Side-chain substitutions in a minibinder against a Streptomyces ABM domain-containing protein

The starting design is a 92-residue minibinder, set against an ABM domain-containing protein from Streptomyces. All structures and binding outcomes described here are computed, and none has been measured in an assay.

Target sequence: MPFTEVVTFRLREGVRTEDFLAAAFRMDREFQPTQPGYLPGSRRTLRSPDGTWMISVDWETVQDSENSQAAFADAGEITEAYLGAMDPDSARIETWELFIPPAQ

Starting design: MKLAEVLRRLSRLARELDLTPEQEAAAARFLVSNPKPSATVNGIDLSVRLGSDDGYLRFIATIEAGGRRGRLKLTFDEFHEARREVRALAAR

Structure prediction before any mutation:
Amino acid sequence: MPFTEVVTFRLREGVRTEDFLAAAFRMDREFQPTQPGYLPGSRRTLRSPDGTWMISVDWETVQDSENSQAAFADAGEITEAYLGAMDPDSARIETWELFIPPAQ
Amino acid sequence: MKLAEVLRRLSRLARELDLTPEQEAAAARFLVSNPKPSATVNGIDLSVRLGSDDGYLRFIATIEAGGRRGRLKLTFDEFHEARREVRALAAR
Repeated sequence: MPFTEVVTFRLREGVRTEDFLAAAFRMDREFQPTQPGYLPGSRRTLRSPDGTWMISVDWETVQDSENSQAAFADAGEITEAYLGAMDPDSARIETWELFIPPAQ
Repeated sequence: MKLAEVLRRLSRLARELDLTPEQEAAAARFLVSNPKPSATVNGIDLSVRLGSDDGYLRFIATIEAGGRRGRLKLTFDEFHEARREVRALAAR
């Protein structure tokens, strides 16, 4: 059963947008495609007009999302740089069941 | 600084879970230096993952000993800085 993982956050004070985007797109290229159950092309990086950011990712199952969250426990540079750009007091996570239209 | 705080919180949890000194030491090494997200050592199951604490994104470390389970919830700064401190001590 597919799910959408949604993370919303504010950038940490002093973090430049271009530096955050570099870290986020490195996740897009180097981390996300290696995660089993990731639905290809589904990772999106979004910003609201008030400056709140959102990352959304679609997964084949909730377990696939949870397995990828365990991969964050490695103190690797890619995930550390990405998370380090966020104000941790603002970072929230939600999961939503994803309903995909039938193929025609 | 974050290392000492994390270890104090781990020590309190270890007392609540009735861990032996050897089990507490294994949990500490796992939390601050282990590159893998889970381990079974000295009769306890250890894991850490990114997760939700009342909707807030945190690193959540879980310790299971016998039928007892406890969790330590860390901000990104607490988790990453504690590990950086350990690496710095090892490189001295």

The binder meets the target with its second and third strands, nearby loops and third helix. Its Leu50, Gly55 and Leu57 form backbone hydrogen bonds with target Gln69, Ile93 and Ala91, respectively. Binder Leu50 and Phe59 lie against target Phe72 and Leu83, while binder Asp77 and Arg84 form salt bridges with target Arg12 and Glu80.

Each design is compared with the parent, the best design up to that point, and its substitutions are carried forward only if it becomes the new parent. Residues belong to the binder unless marked as the target's.

1. With Ala4 to Arg, Tyr56 to Arg, Phe76 to Pro and His80 to Phe, predicted binding falls below the parent's. In the third helix, Pro76 keeps target Leu83 but loses Met86, Pro88 and Ala91. Arg56 gives up the tyrosine's packing against target Asp89 and Arg92. Phe80 keeps the histidine's partners, and position 4 stays outside the interface.

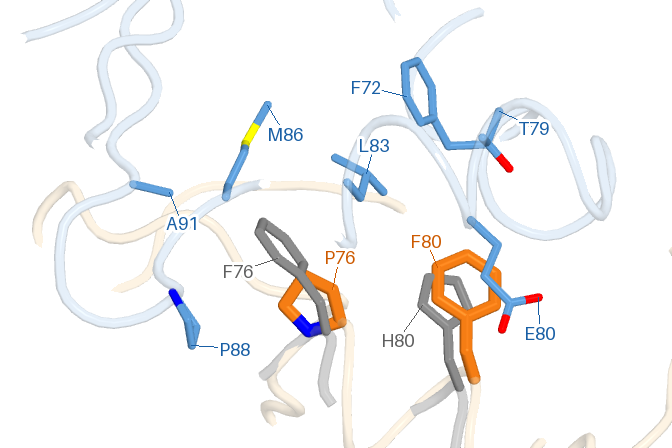
His80 to Phe and Phe76 to Pro near target Glu80, Leu83, Met86 and Pro88, with old side chains gray, new ones orange and target residues blue. These views use one predicted model apiece and draw its polar contacts as dashes; some don't hold up in repeat predictions, and the text doesn't count them.

2. Once Phe76 to Pro is made alone, predicted affinity is about unchanged. Proline only grazes target Leu83, although neighboring Thr75 now meets target Pro88. The aromatic ring thus seems dispensable, and the previous loss probably involves the other substitutions.

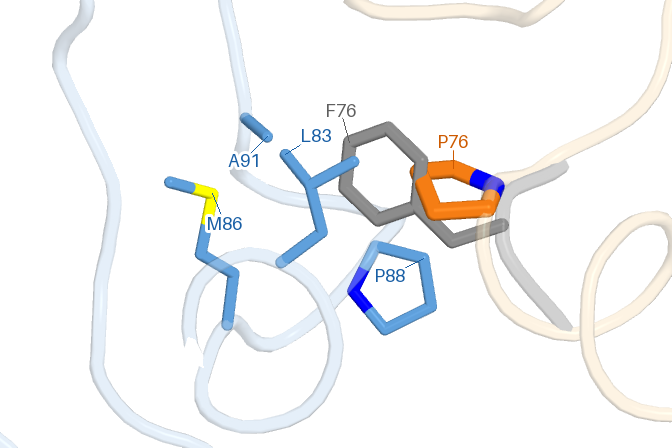
Phe76 to Pro beside target Leu83, Met86, Pro88 and Ala91.

3. The design carrying Arg49 to Leu, Asp54 to Glu, Leu57 to Met and Phe59 to His is modelled as a much poorer binder, with no reliable placement on the target. Leucine cannot reproduce the hydrogen bond from Arg49 to target Gln69, and histidine brings polarity to a strand position facing target Phe72 and Leu83. Either could contribute.

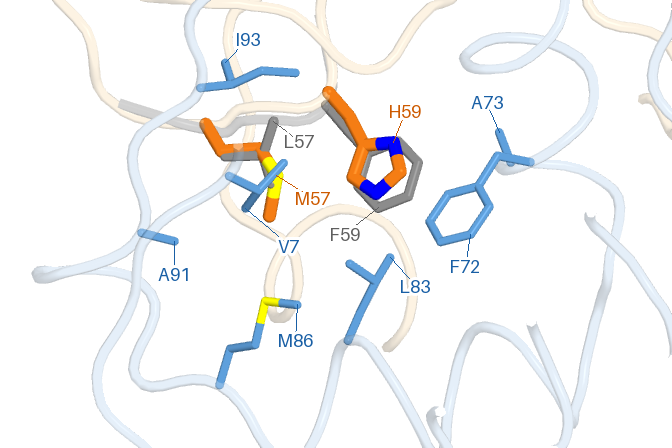
Leu57 to Met and Phe59 to His among target Val7, Phe72, Leu83 and Ile93.

4. Together, Pro37 to Arg, Tyr56 to Asp, Phe76 to Ile and His80 to Tyr strengthen predicted binding, and this design becomes the parent. Where the loop proline meets only target Ala70, Arg37 also reaches Ala71 and forms a salt bridge and backbone hydrogen bond with Asp74. Asp56 pairs with target Arg92. Ile76 retains target Leu83, and Tyr80 covers target Glu80 and Leu83, while Arg58 loses its hydrogen bond to target Pro88. The new charge pairs plausibly help, though neither is tested alone.

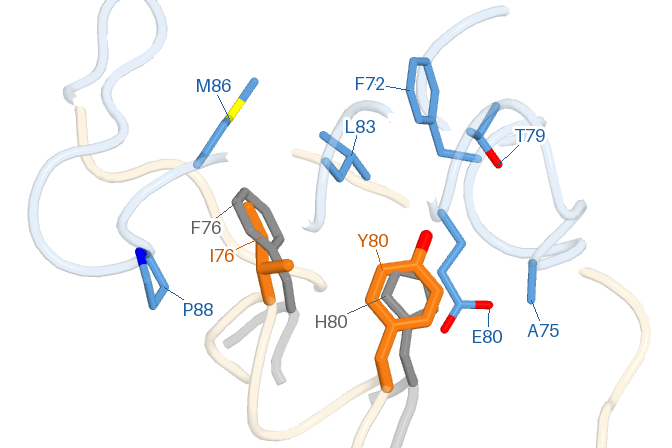
Phe76 to Ile and His80 to Tyr near target Glu80, Leu83 and Met86.

5. For Val32 to Thr, computed binding is on a par with the parent's, which is retained. Neither side chain at this second-helix position makes lasting contact with the target, consistent with the similar result.

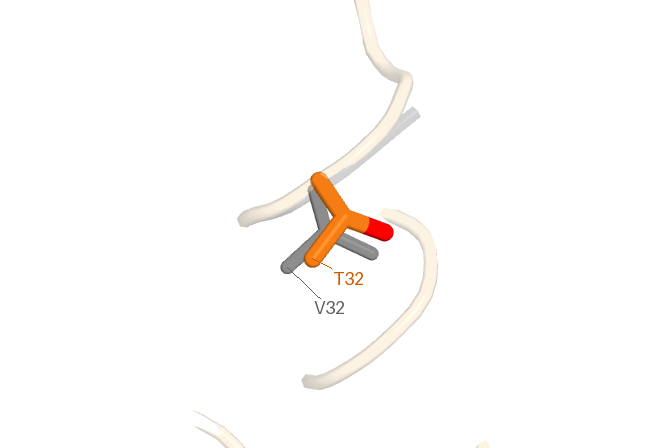
Val32 to Thr, with no target residue close enough to be drawn.

6. After Arg37 to Tyr, Asp77 to Gly, Arg84 to Lys and Arg87 to Tyr, expected affinity is far lower. Tyr37 keeps only target Ala70, Gly77 cannot pair with target Arg12, and Lys84 merely brushes target Glu80. Tyr87 is out of contact. Losing the salt bridges to target Asp74, Arg12 and Glu80 together is a likely cause.

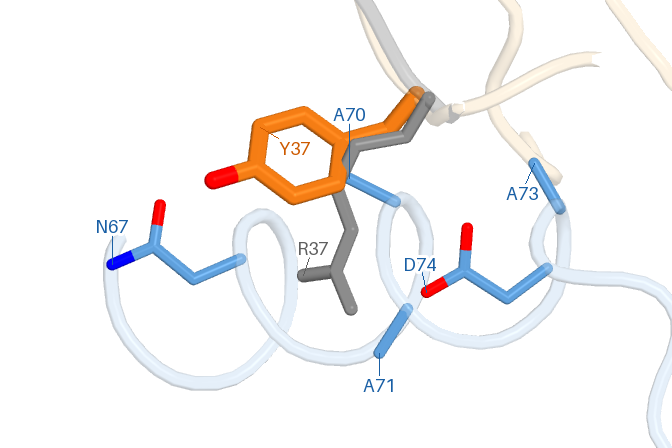
Arg37 to Tyr near target Ala70, Ala71 and Asp74.

7. Combining Leu50 to Phe, Phe79 to Thr, Arg83 to Lys and Arg87 to Pro gives a predicted binder far weaker than the parent, and its position on the target is uncertain. The larger ring may fit poorly where Leu50 nestles against target Gln69, Phe72 and Leu83. The other positions have only glancing contacts, but proline could disturb the third helix.

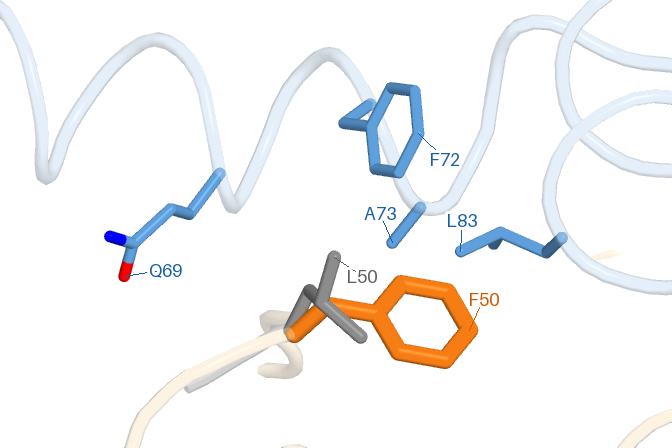
Leu50 to Phe beside target Gln69, Phe72 and Leu83.

8. Asp56 to Ala, Arg58 to Leu, Tyr80 to Leu and Arg87 to Tyr make the modelled hold on the target much weaker. Ala56 cannot pair with target Arg92, and positions 58 and 87 lose their faint contacts. Leu80 still meets target Glu80 and Leu83, but the nearby salt bridge from Arg84 disappears. Lost charge pairing and a smaller side chain at 80 may both matter.

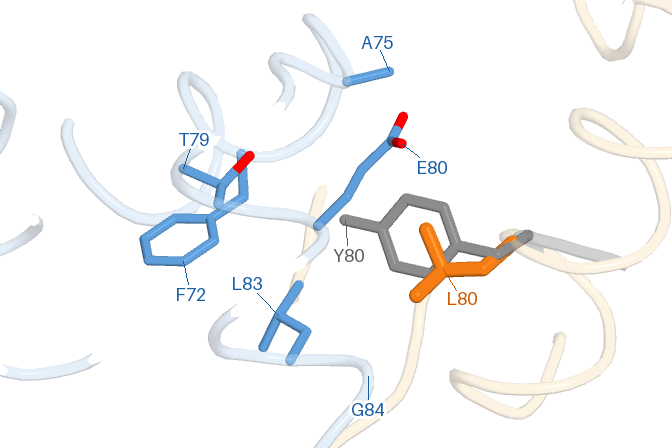
Tyr80 to Leu near target Thr79, Glu80 and Leu83.

9. With Gly51 to Asn, Gly55 to Gln, Arg58 to Lys and Arg84 to Lys, predicted binding suffers a large loss. Gln55 lacks the glycine's backbone hydrogen bond to target Ile93, perhaps because this loop needs a conformation that glycine adopts more easily. Leu57 also loses target Arg92. Positions 51 and 58 contribute little contact before or after, and Lys84 here preserves the salt bridge to target Glu80.

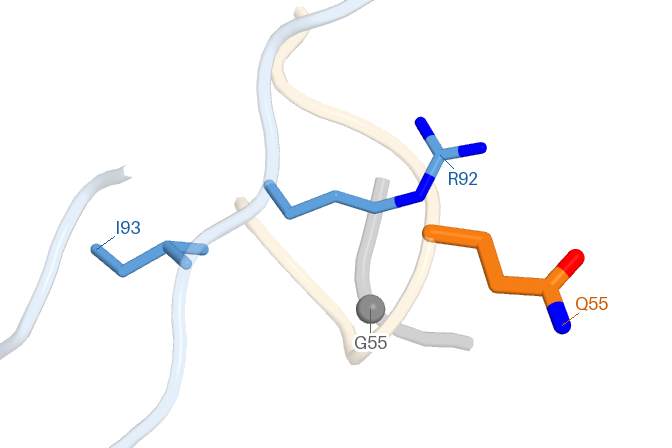
Gly55 to Gln beside target Arg92 and Ile93.

10. Once Asn34 to Glu is in the sequence, predicted affinity is higher, and the design becomes the parent. This loop position has no persistent contact with the target in either form, so the contacts do not explain the gain.

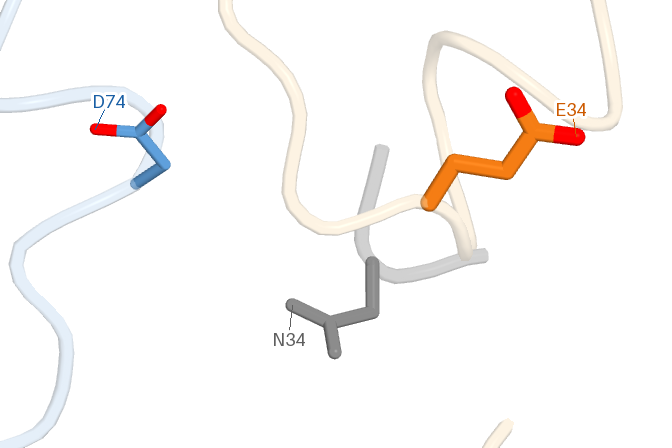
Asn34 to Glu, with target Asp74 nearby.

11. The design with Arg37 to Gly, Leu50 to Glu, Gly51 to Trp and Gly55 to Glu is predicted to bind far less well, and no dependable complex emerges. Gly37 cannot form the salt bridge to target Asp74, and Glu50 would put a charge against target Phe72 and Leu83. Replacing both glycines may also strain the backbone near target Ile93.

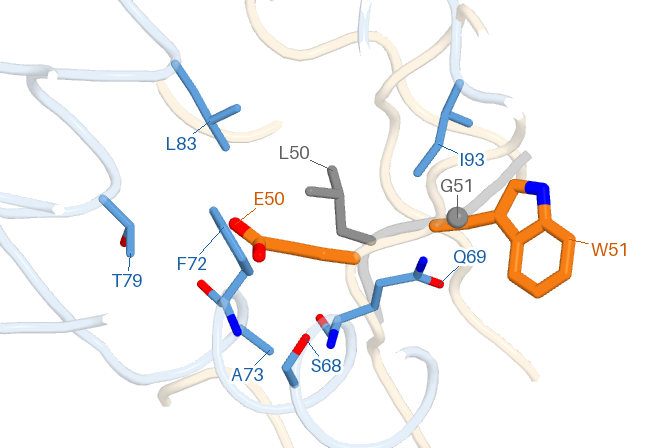
Leu50 to Glu and Gly51 to Trp, superimposed on the parent's pose, near target Gln69, Phe72, Leu83 and Ile93.

12. Arg37 to Pro, Val48 to Ala, Arg49 to Lys and Tyr80 to Phe loosen the predicted association. Pro37 touches target Asp74 without a salt bridge, Ala48 withdraws from target Ala73, and Lys49 lies against target Gln69 without hydrogen bonding. Phe80 keeps the tyrosine's partners. A new hydrogen bond from Arg83 to the backbone of target Ala73 apparently does not compensate.

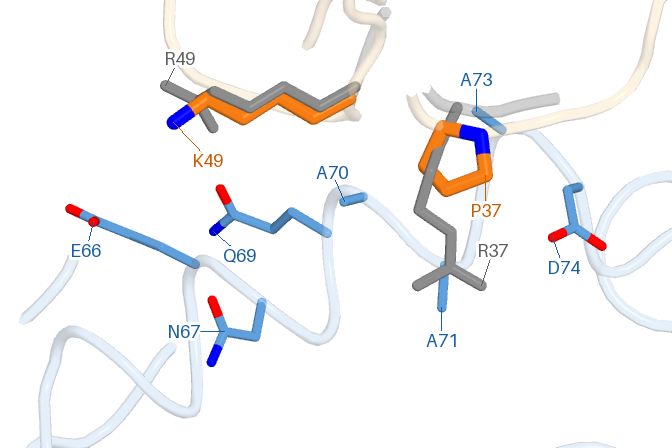
Arg37 to Pro and Arg49 to Lys along target Gln69, Ala70 and Asp74.

13. For Arg49 to Glu, Leu57 to Phe, Arg58 to Ser and Asp77 to Ile, computed binding drops far below the parent's, with no trustworthy binding geometry. The substitutions reverse the charge beside target Gln69, enlarge the strand residue against target Ala91 and Ile93, and remove the partner of target Arg12. Their effects cannot be separated.

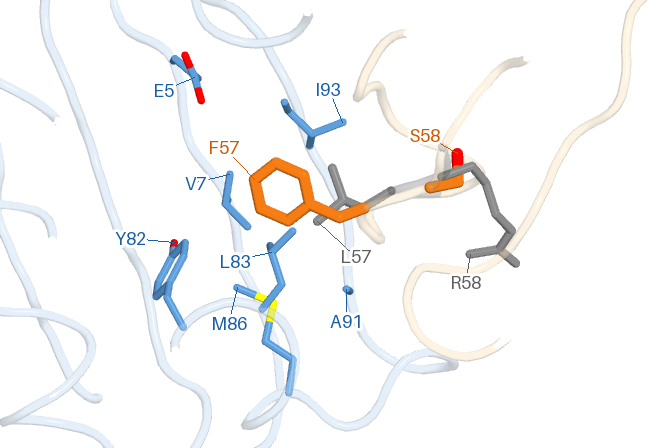
Leu57 to Phe and Arg58 to Ser, superimposed on the parent's pose, near target Val7, Ala91 and Ile93.

14. After Val48 to Ile, Asp54 to Arg, Asp56 to Lys and Ala82 to Pro, expected affinity rises, making this the parent. Ile48 still rests on target Ala73, Arg54 keeps the backbone hydrogen bond to target Arg92, and Pro82 is outside the interface. Lys56 abandons the salt bridge to target Arg92, which is therefore not essential. Ile76 now reaches target Met86 and Pro88, and Arg37 packs against target Asp74, so a closer overall fit may underlie the gain.

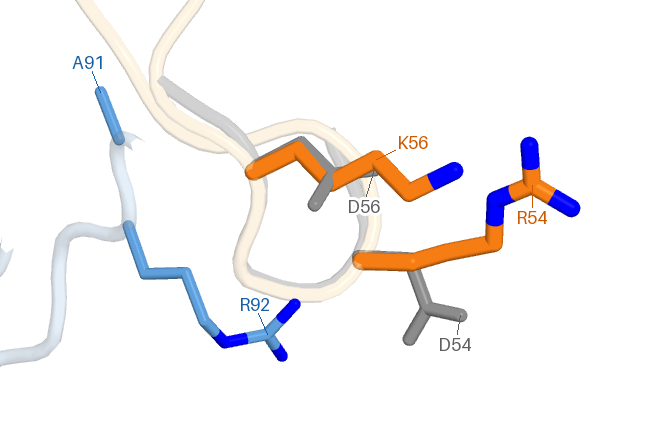
Asp56 to Lys and Asp54 to Arg near target Ala91 and Arg92.

15. The design bearing Ile48 to Val, Leu57 to Tyr, Asp77 to Asn and Phe79 to Ala is modelled as a greatly weakened binder that cannot be placed with confidence. Tyrosine may be ill suited to the space Leu57 fills beside target Val7, Ala91 and Ile93. Asn77 lacks the charge to pair with target Arg12, and both remaining substitutions shrink side chains facing target Ala73.

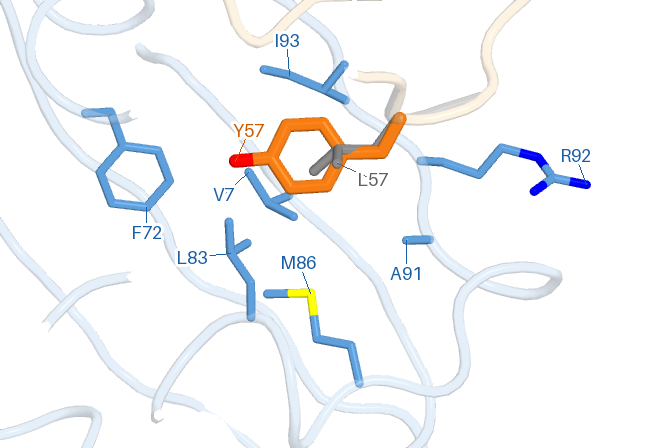
Leu57 to Tyr among target Val7, Ala91, Arg92 and Ile93.

16. Lys36 to Glu, Ile48 to Glu, Arg49 to Ile and Leu57 to Gln sharply reduce predicted attachment and leave the complex unresolved. Glu48 and Gln57 would bring polar groups to nonpolar contacts at target Ala73, Val7 and Ile93. The Ile49 side chain cannot hydrogen bond to target Gln69, and Glu36 might repel target Asp74.

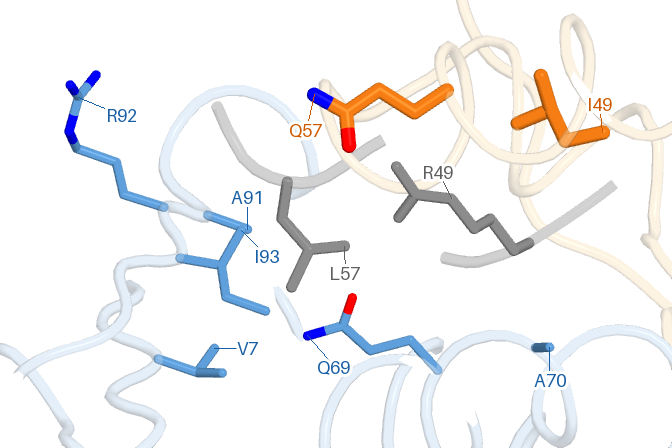
Leu57 to Gln and Arg49 to Ile, superimposed on the parent's pose, near target Val7, Gln69, Ala70 and Ile93.

17. With Pro35 to Leu, Arg58 to Met, Asp77 to Glu and Arg84 to Ser, predicted binding declines. Glu77 preserves the salt bridge to target Arg12, Leu35 gains packing at target Asp74 and Gly76, and Lys56 pairs with target Asp89. However, Ser84 loses the bridge to target Glu80, Met58 is out of contact, and Ile76 leaves target Met86 and Pro88. These losses seem to outweigh the additions.

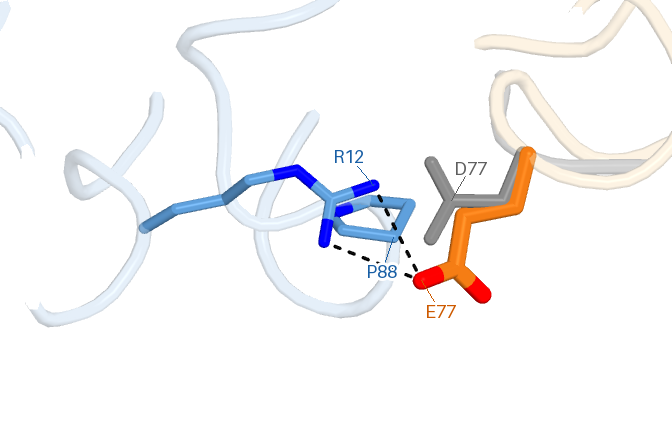
Asp77 to Glu beside target Arg12 and Pro88.

18. Once Arg37 to His, Leu50 to Ile, Leu57 to Val and Phe59 to Thr are introduced, computed affinity is much lower. Positions 50 and 57 keep their backbone hydrogen bonds, but Val57 no longer reaches target Val7, and Thr59 loses target Phe72 and Leu83 altogether. His37 hydrogen bonds to target Asp74 without a salt bridge. Backbone pairing appears insufficient when the surrounding side chains fill less space.

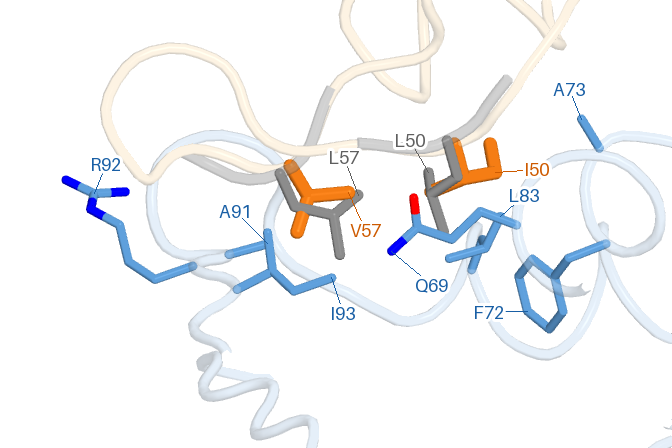
Leu57 to Val and Leu50 to Ile near target Phe72, Leu83, Ala91 and Ile93.

19. The combination of Leu57 to Trp, Phe59 to Ile, Ile76 to Asn and Arg84 to Gly is expected to bind far more weakly, and yields no credible pose. Tryptophan may crowd target Val7 and Ala91, while Ile59 removes the ring against target Phe72. Asn76 would set a polar group beside target Leu83 and Met86, and Gly84 cannot pair with target Glu80.

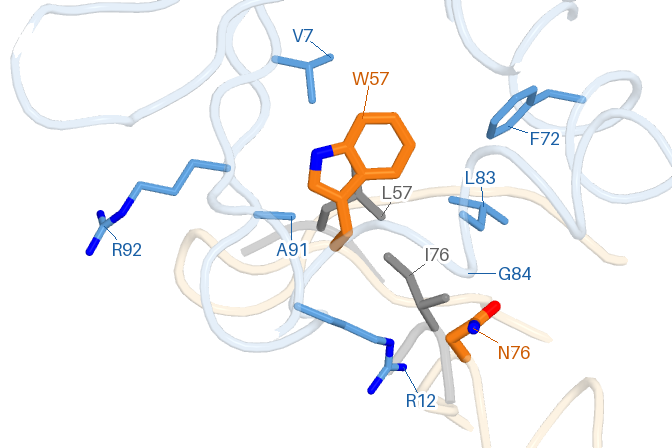
Leu57 to Trp and Ile76 to Asn near target Val7, Leu83 and Ala91.

The best design overall is design 14, which has a confidently modelled interface and is predicted to bind far better than the start. It carries Asn34 to Glu, Pro37 to Arg, Val48 to Ile, Asp54 to Arg, Tyr56 to Lys, Phe76 to Ile, His80 to Tyr and Ala82 to Pro.

Final sequence: MKLAEVLRRLSRLARELDLTPEQEAAAARFLVSEPKRSATVNGIDLSIRLGSDRGKLRFIATIEAGGRRGRLKLTIDEFYEPRREVRALAAR

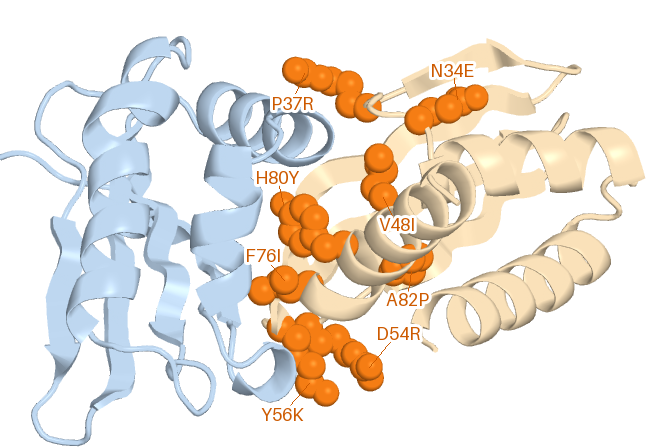
The whole final complex, with the target pale blue, the binder pale orange and side chains that differ from the start as orange spheres.

The predictions favor a nonpolar center on the binder's strands: Leu50 and Phe59 against target Phe72 and Leu83, Leu57 against target Val7, Ala91 and Ile93, and isoleucine or valine at 48 over target Ala73. Backbone hydrogen bonds from Leu50, Gly55 and Leu57 hold this center in register. Every design replacing Leu50, Gly55, Leu57 or Phe59 fares far worse in prediction, although always alongside other substitutions.

Around the center, the predictions favor Arg37 at target Asp74, Arg49 at target Gln69, an acid at 77 for target Arg12, and Arg84 with Tyr80 at target Glu80. Positions 56 and 76 are more tolerant, and Glu34 helps for reasons the contacts do not reveal. What the models argue against is resizing the central side chains or making them polar, replacing the loop glycine at 55, and removing the charges that pair with target Asp74, Arg12 and Glu80.